Scientist: A leucine on one of the target's helices lies among several nonpolar side chains of a minibinder. The target is a DNA-binding response regulator from Cytophagales.

Target: MITFFIIEDHTIVRQGLKQLLAKYSEMKVLEEFGTPEKVLEALAVQQPDIVLCDINLPGMDGLSLTEKIKQKFPDQKVIILTMHQKEFYVLKAFDAGADGYFHKDTEENELIMGIKKVYNGQKYFCQSVSQILINRLLDTKNSAGKNLLPTLTFREKEVLEQVVAGLGNREIGDKLCISTRTVENHRANILRKFGLKNTVELVKFAIENSLV

Starting binder: NNRKRLYITEEDADSLEKMVERYLNRKEPPSEEKIVELKRKLARFLEQVSPDDPELHDKLMEIVFKLMELLKRMAQ

Backbone model:
């Protein structure tokens, strides 16, 4: 019997995951969460075999939650299930201590096989993102490196995505419902974090490093 | 096409995994030269796994994770 917590803010997705797991008699969902705030308290009362966690959660993102879970419960297995496949998210999930990583479009048979591998103490990142991990391991100029890329906040990541899409500060502010001044501050912070001088360098850097 | 004889086997992957596991189970880190050797073997194996053998690819990914864990320990 493999037991789960599910942490996902979209009710339809959360119920779909529950129904998918219910097809397997060896699998049981113990508890569901729409927000991250109660998860650590619940883990103190009852630890499942696996926590299934989305990255996009209200308040605290699922990568930060994964770090906190691993800090308090080092043996707790955590699988990220998300729509994100870009290098930034995959590498941050690995660094946060995630035991598994799946794209939400991953085929059911691969998801179930990967769940069983994680239950048995292995790590499993789905095949669609495997090359990202291989490249990090085998990159000779960064082979001994750790934190090669600075940590962007969630808001900074959203701004970066729109900058690469070619939007100006006003367009980004309108789309993200923030002032142009706030957009300018995020862009300046992103540039400083990467050690870049201007938008042209930022766009080139982001594309070359698969940040978006 | 005669590319089939260039593919690695499960025994090749098992041998590499045992080498990496030996270092994971020891307190003394491997030399930098040994790390380069392990990476070169793993890179060659990843290029030589049959596209029709996803199970062997998954096994190589297990070795990727173990070597990444070893490197993380050495950096601490």
């Amino acid at each position: 019997m493999i037991t789960f917590f599910i942490i996902e803010d979209h009710t339809i997705v959360r119920q779909g995951l529950k129904q998918l797991l219910a097809k397997y008699s060896e699998m049981k969902v113990l508890e569901e969460f729409g927000t991250p705030e109660k998860v650590l308290e619940a883990l103190a009362v009852q630890q499942p075999d696996i926590v299934l966690c989305d990255i996009n959660l209200p308040g605290m993102d699922g990568l930060s939650l994964t770090e906190k879970i691993k800090q308090k419960f080092p043996d707790q297995k955590v699988i990220i299930l998300t729509m994100h496949q870009k290098e930034f998210y995959v590498l941050k999930a690995f660094d946060a201590g995630a035991d598994g990583y799946f794209h939400k479009d991953t085929e059911e048979n691969e998801l179930i096989m990967g769940i069983k591998k994680v239950y048995n103490g292995q790590k499993y990142f789905c095949q669609s993102v495997s090359q990202i991990l291989i490249n990090r391991l085998l990159d000779t100029k960064n082979s001994a490196g750790k934190n090669l890329l600075p940590t962007l906040t969630f808001r900074e990541k959203e701004v970066l995505e729109q900058v690469v899409a070619g939007l100006g500060n006003r367009e980004i502010g309108d789309k993200l419902c923030i002032s142009t001044r706030t957009v300018e501050n995020h862009r300046a912070n992103i540039l400083r974090k990467f050690g870049l001088k201007n938008t042209v360098e930022l766009v080139k850097f982001a594309i070359e490093n698969s940040l978006v | 096409n005669n590319r089939k004889r260039l593919y690695i086997t499960e025994e090749d992957a098992d041998s590499l995994e045992k080498m990496v596991e030996r270092y994971l189970n020891r307190k003394e880190p491997p030399s930098e030269e040994k790390i380069v050797e392990l990476k070169r073997k793993l890179a060659r194996f990843l290029e030589q796994v049959s596209p029709d053998d996803p199970e062997l690819h998954d096994k190589l990914m297990e070795i990727v994770f173990k070597l990444m864990e070893l490197l993380k320990r050495m950096a601490q």

Colleague: That leucine is L137. All structures and outcomes here are computed, not measured. We compare each mutant with the template, the best design so far.

Scientist: The binder's V64 touches target L137, and F65 touches F94, K123, F125 and L133. True or false: V64E/F65H would cost predicted binding.

Colleague: True, a great deal, and no reliable pose emerges. Polar groups probably suit this greasy surface poorly.

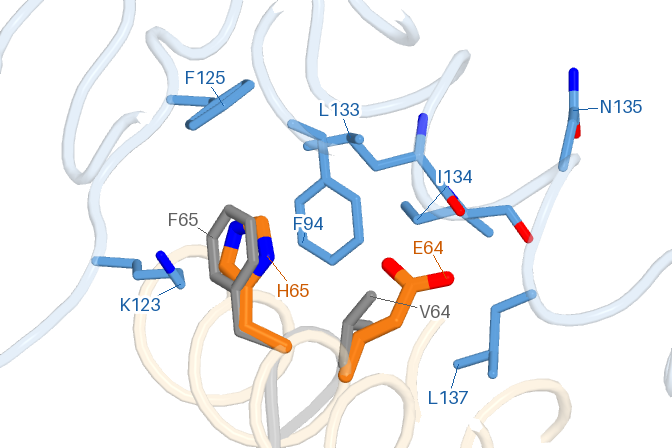
V64E/F65H overlaid on the template's pose near F94, F125 and L137, with old side chains gray, new ones orange and target residues blue. Only one of the repeated predictions is pictured each time, with dashes for its possible hydrogen bonds; a bond that most other predictions lack is treated as absent in the text.

Scientist: L46 rests on target I134, while L71 grazes L137 and S143. After L46D/L71M, is modelled binding more or less avid?

Colleague: Apparently neither. D46 keeps I134 and hydrogen-bonds to target Q131, perhaps offsetting the lost hydrophobicity. M71 stays peripheral.

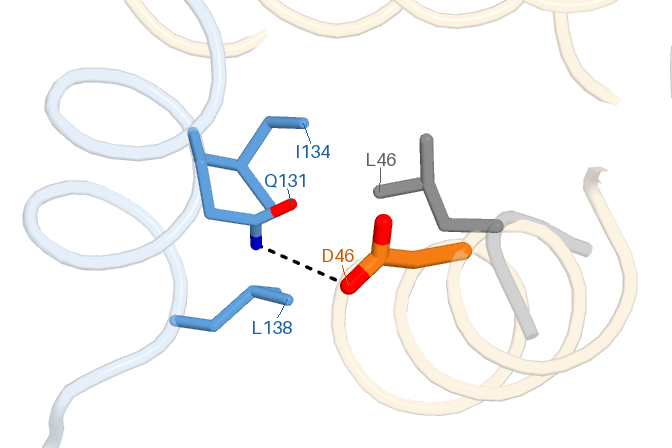
L46D beside target Q131 and I134.

Scientist: E62 salt-bridges target K117 and hydrogen-bonds to Q122; L71 is marginal. Is it correct that E62Q/L71E outperforms the template?

Colleague: Correct, as predicted, and it becomes the template. Q62 trades those bonds for one to the target's K123 backbone, while E71 hardly touches L137. A neutral amide may fit that loop better, though either change could be responsible.

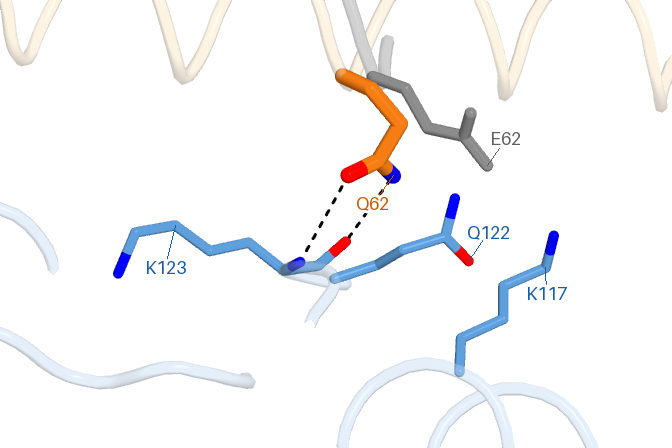
E62Q with target K117, Q122 and K123.

Scientist: V64 now meets target L133 and L137, and E71 skims L137. True or false: V64M/E71M would lower expected affinity.

Colleague: True, sharply. M64 adds I134 and M71 leans on L137, but the binder's M61 and M68 lose L133. The longer residue at 64 may crowd its neighbors.

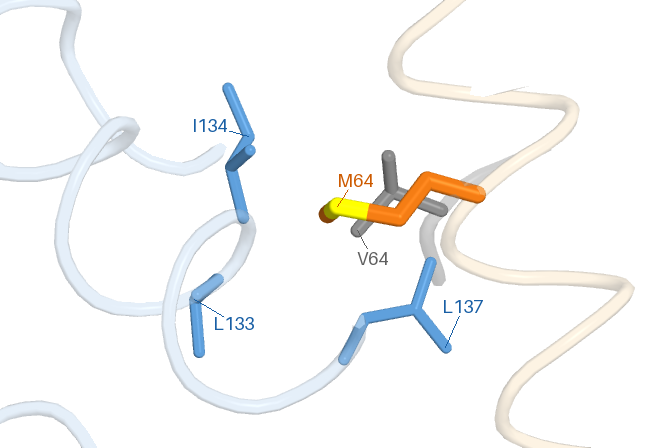
V64M with target L133, I134 and L137.

Scientist: K39 hydrogen-bonds to the target's L137 backbone and lies against L137 and L138; E55 brushes K117. Does K39S/E55N bind more or less avidly?

Colleague: Much less, the predictions say. S39 keeps only the L137 packing, and N55 has no lasting contact. Serine is probably too short to replace lysine.

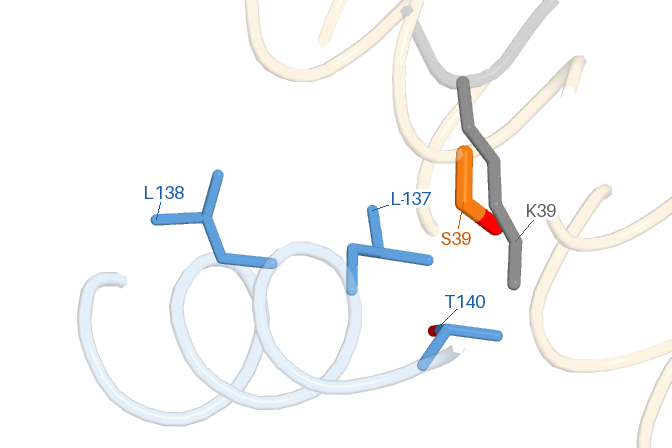
K39S near target L137 and L138.

Scientist: K72 also bonds to target backbone, at D95. Does K39G/K72M, replacing both lysines, outperform the template?

Colleague: No, it is predicted to fall far behind, with no dependable pose. Neither new side chain can make those bonds, and glycine may loosen the helix.

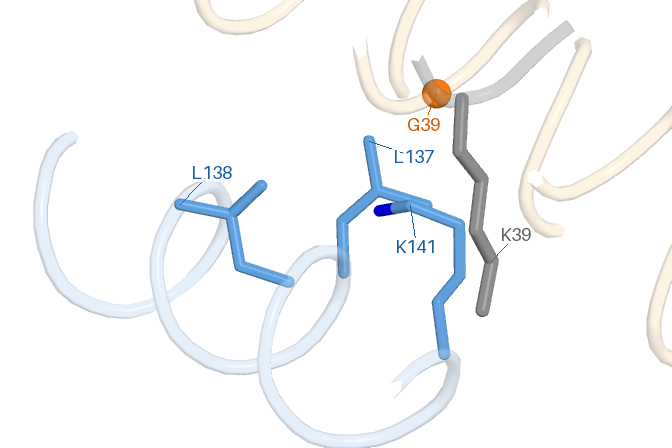
K39G near target L137 and L138.

Scientist: L42 only grazes target L137, whose backbone K39 holds. True or false: K39E/L42M would cost computed binding.

Colleague: True, heavily. E39 and E71 form salt bridges with target K146, and M42 stays marginal. But glutamate cannot donate to a backbone carbonyl, and the new pairs apparently don't compensate.

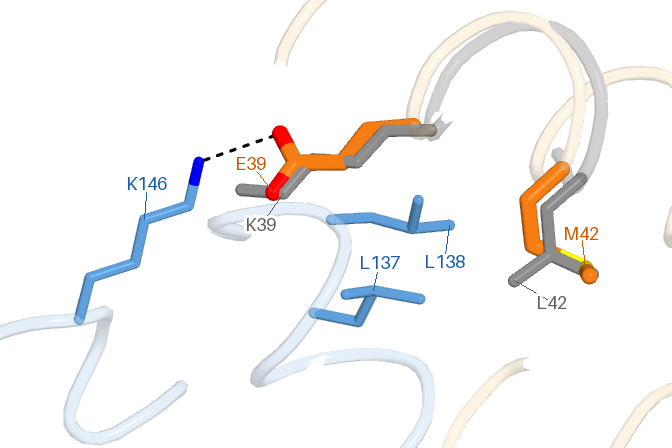
K39E/L42M with target L137, L138 and K146.

Scientist: D58 pairs with target K117, and M68 covers F94, L133 and L137. After D58N/M68L, is binding more or less avid?

Colleague: More avid in the prediction, so both carry forward. N58 loses the salt bridge but touches target Y124 and hydrogen-bonds to Q122. L68 adds R136, and V64 reaches I134. Branched leucine may fit more snugly, but the credit can't be divided.

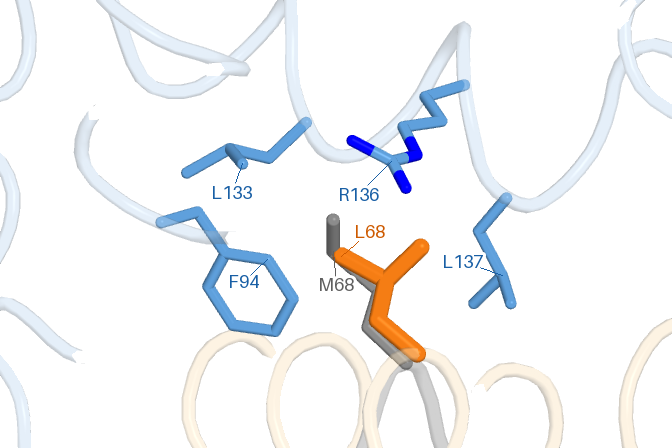
M68L with target F94, L133, R136 and L137.

Scientist: N58 touches target K117, Q122 and Y124; V64 touches L133, I134 and L137. Is it correct that N58D/V64I beats the template?

Colleague: Incorrect; predicted binding drops steeply. D58 regains K117 as a salt bridge while the binder's E55 loses its own, and the Q122 bond goes. I64 loses L133, so even slight extra bulk may fit badly.

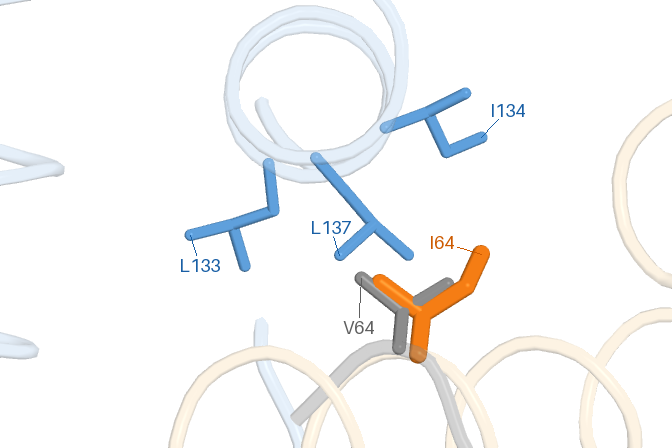
V64I with target L133, I134 and L137.

Scientist: E69 skims target F94, and K72 holds the D95 backbone. True or false: E69D/K72F would weaken modelled binding.

Colleague: False; it is retained. Neither new residue keeps a stable contact, so K72's bond looks dispensable. That points to glycine as the likelier problem in K39G/K72M.

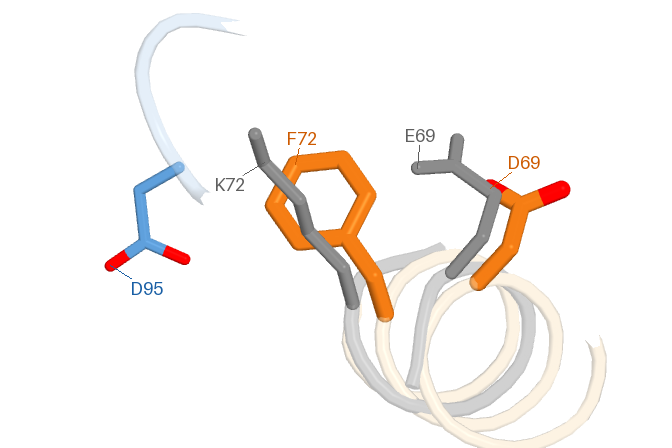
E69D/K72F near target D95.

Scientist: V64 and L67 both press on target L137. With V64Q/L67V, is binding more or less avid?

Colleague: Far less by prediction, and the pose is uncertain. A polar amide and a shorter neighbor probably cover the target's leucines poorly.

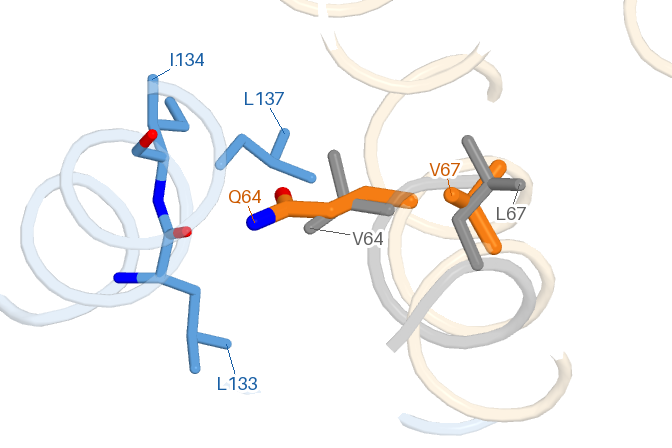
V64Q/L67V near target L133, I134 and L137.

Scientist: P54 has no regular partner, and K72 has its bond to target D95. Does P54K/K72R outperform the template?

Colleague: No, computed performance is on par, though the binder shifts. K54 brushes target Q127 and R72 settles on nothing, again suggesting a tolerant edge.

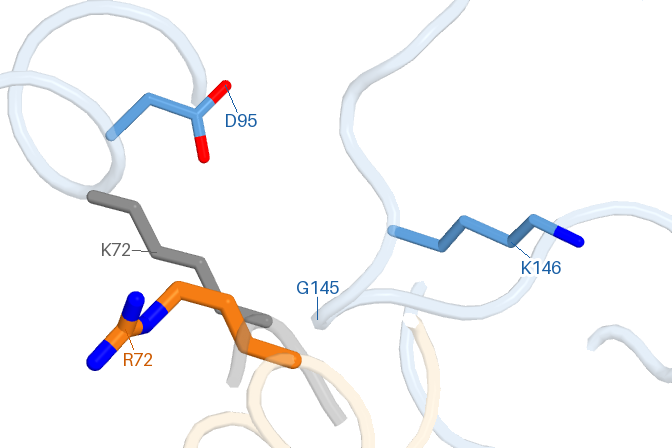
K72R near target D95, G145 and K146.

Scientist: M61 meets target S130, L133 and I134; Q62 touches Q122 and the K123 backbone. True or false: M61F/Q62N would cost predicted binding.

Colleague: True, by a wide margin. F61 leaves I134 and reaches K123 and F125, while N62 keeps the backbone bond but loses Q122. The rigid ring may intrude where the binder's F65 sits.

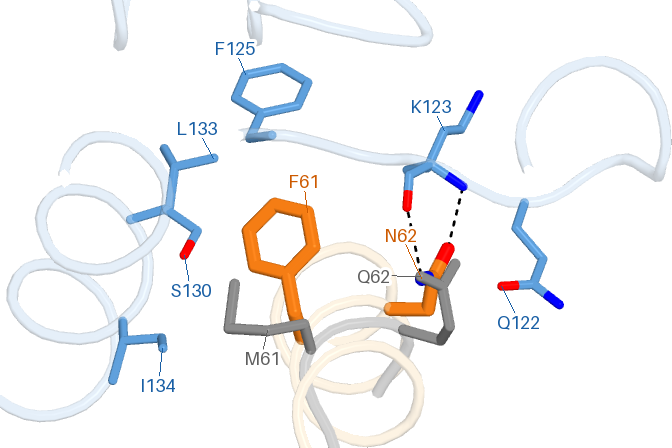
M61F/Q62N with target Q122, K123, F125 and I134.

Scientist: E32 has no stable target contact, and A43 touches L138. After E32D/A43R, is binding more or less avid?

Colleague: More avid, as modelled, making this the template. R43 lies along target L138 and hydrogen-bonds to its backbone, and K39 also packs there. D32 stays uninvolved, so arginine's reach is the likelier cause.

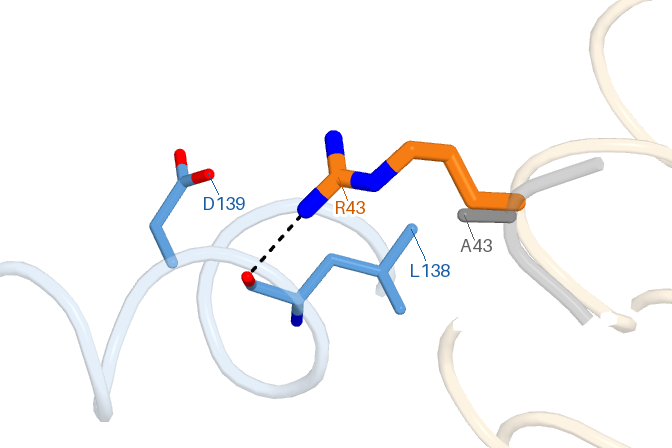
A43R beside target L138 and D139.

Scientist: R43 holds target L138, and L68 covers F94, L133, R136 and L137. Is it correct that R43N/L68R outperforms the template?

Colleague: Incorrect; it is expected to bind far worse. N43 loses the backbone bond. R68 salt-bridges target D95 but leaves L133 and R136, and V64 and L67 lose packing too. A charge probably disrupts this nonpolar cluster.

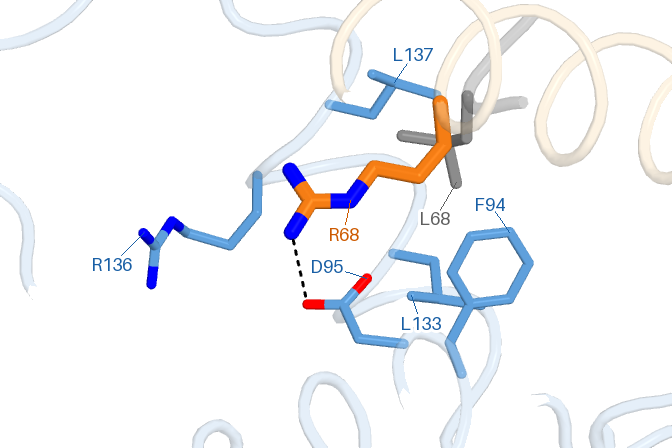
L68R with target F94, D95, L133 and L137.

Scientist: Which design is best overall?

Colleague: The one carrying E32D/A43R/D58N/E62Q/M68L/L71E. It is predicted to bind far better than the start, with a confidently modelled interface.

Final binder: NNRKRLYITEEDADSLEKMVERYLNRKEPPSDEKIVELKRKLRRFLEQVSPDDPELHNKLMQIVFKLLELEKRMAQ

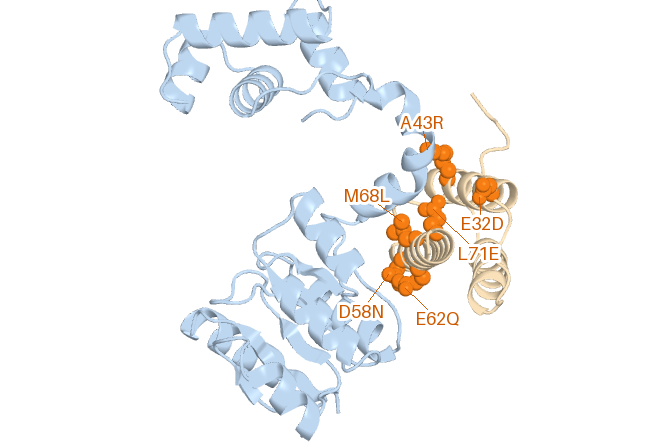
The final complex, target pale blue and binder pale orange, with side chains that differ from the start as orange spheres.

Scientist: What does this target want from a binder?

Colleague: The predictions favor closely fitted nonpolar residues, the binder's M61, V64, F65, L67 and L68, over the target's F94, F125, L133, I134 and L137. They favor long hydrogen-bond donors, K39 and R43, reaching the backbone of target L137 and L138, and neutral amides, N58 and Q62, along the Q122 to Y124 loop. Binder positions 46, 54, 69 and 72 look tolerant.

Since changes come in pairs, individual roles remain inferences. Still, the predictions argue against replacing K39, enlarging V64, putting a ring at 61, or trading central nonpolar packing for polar groups, even when a salt bridge results.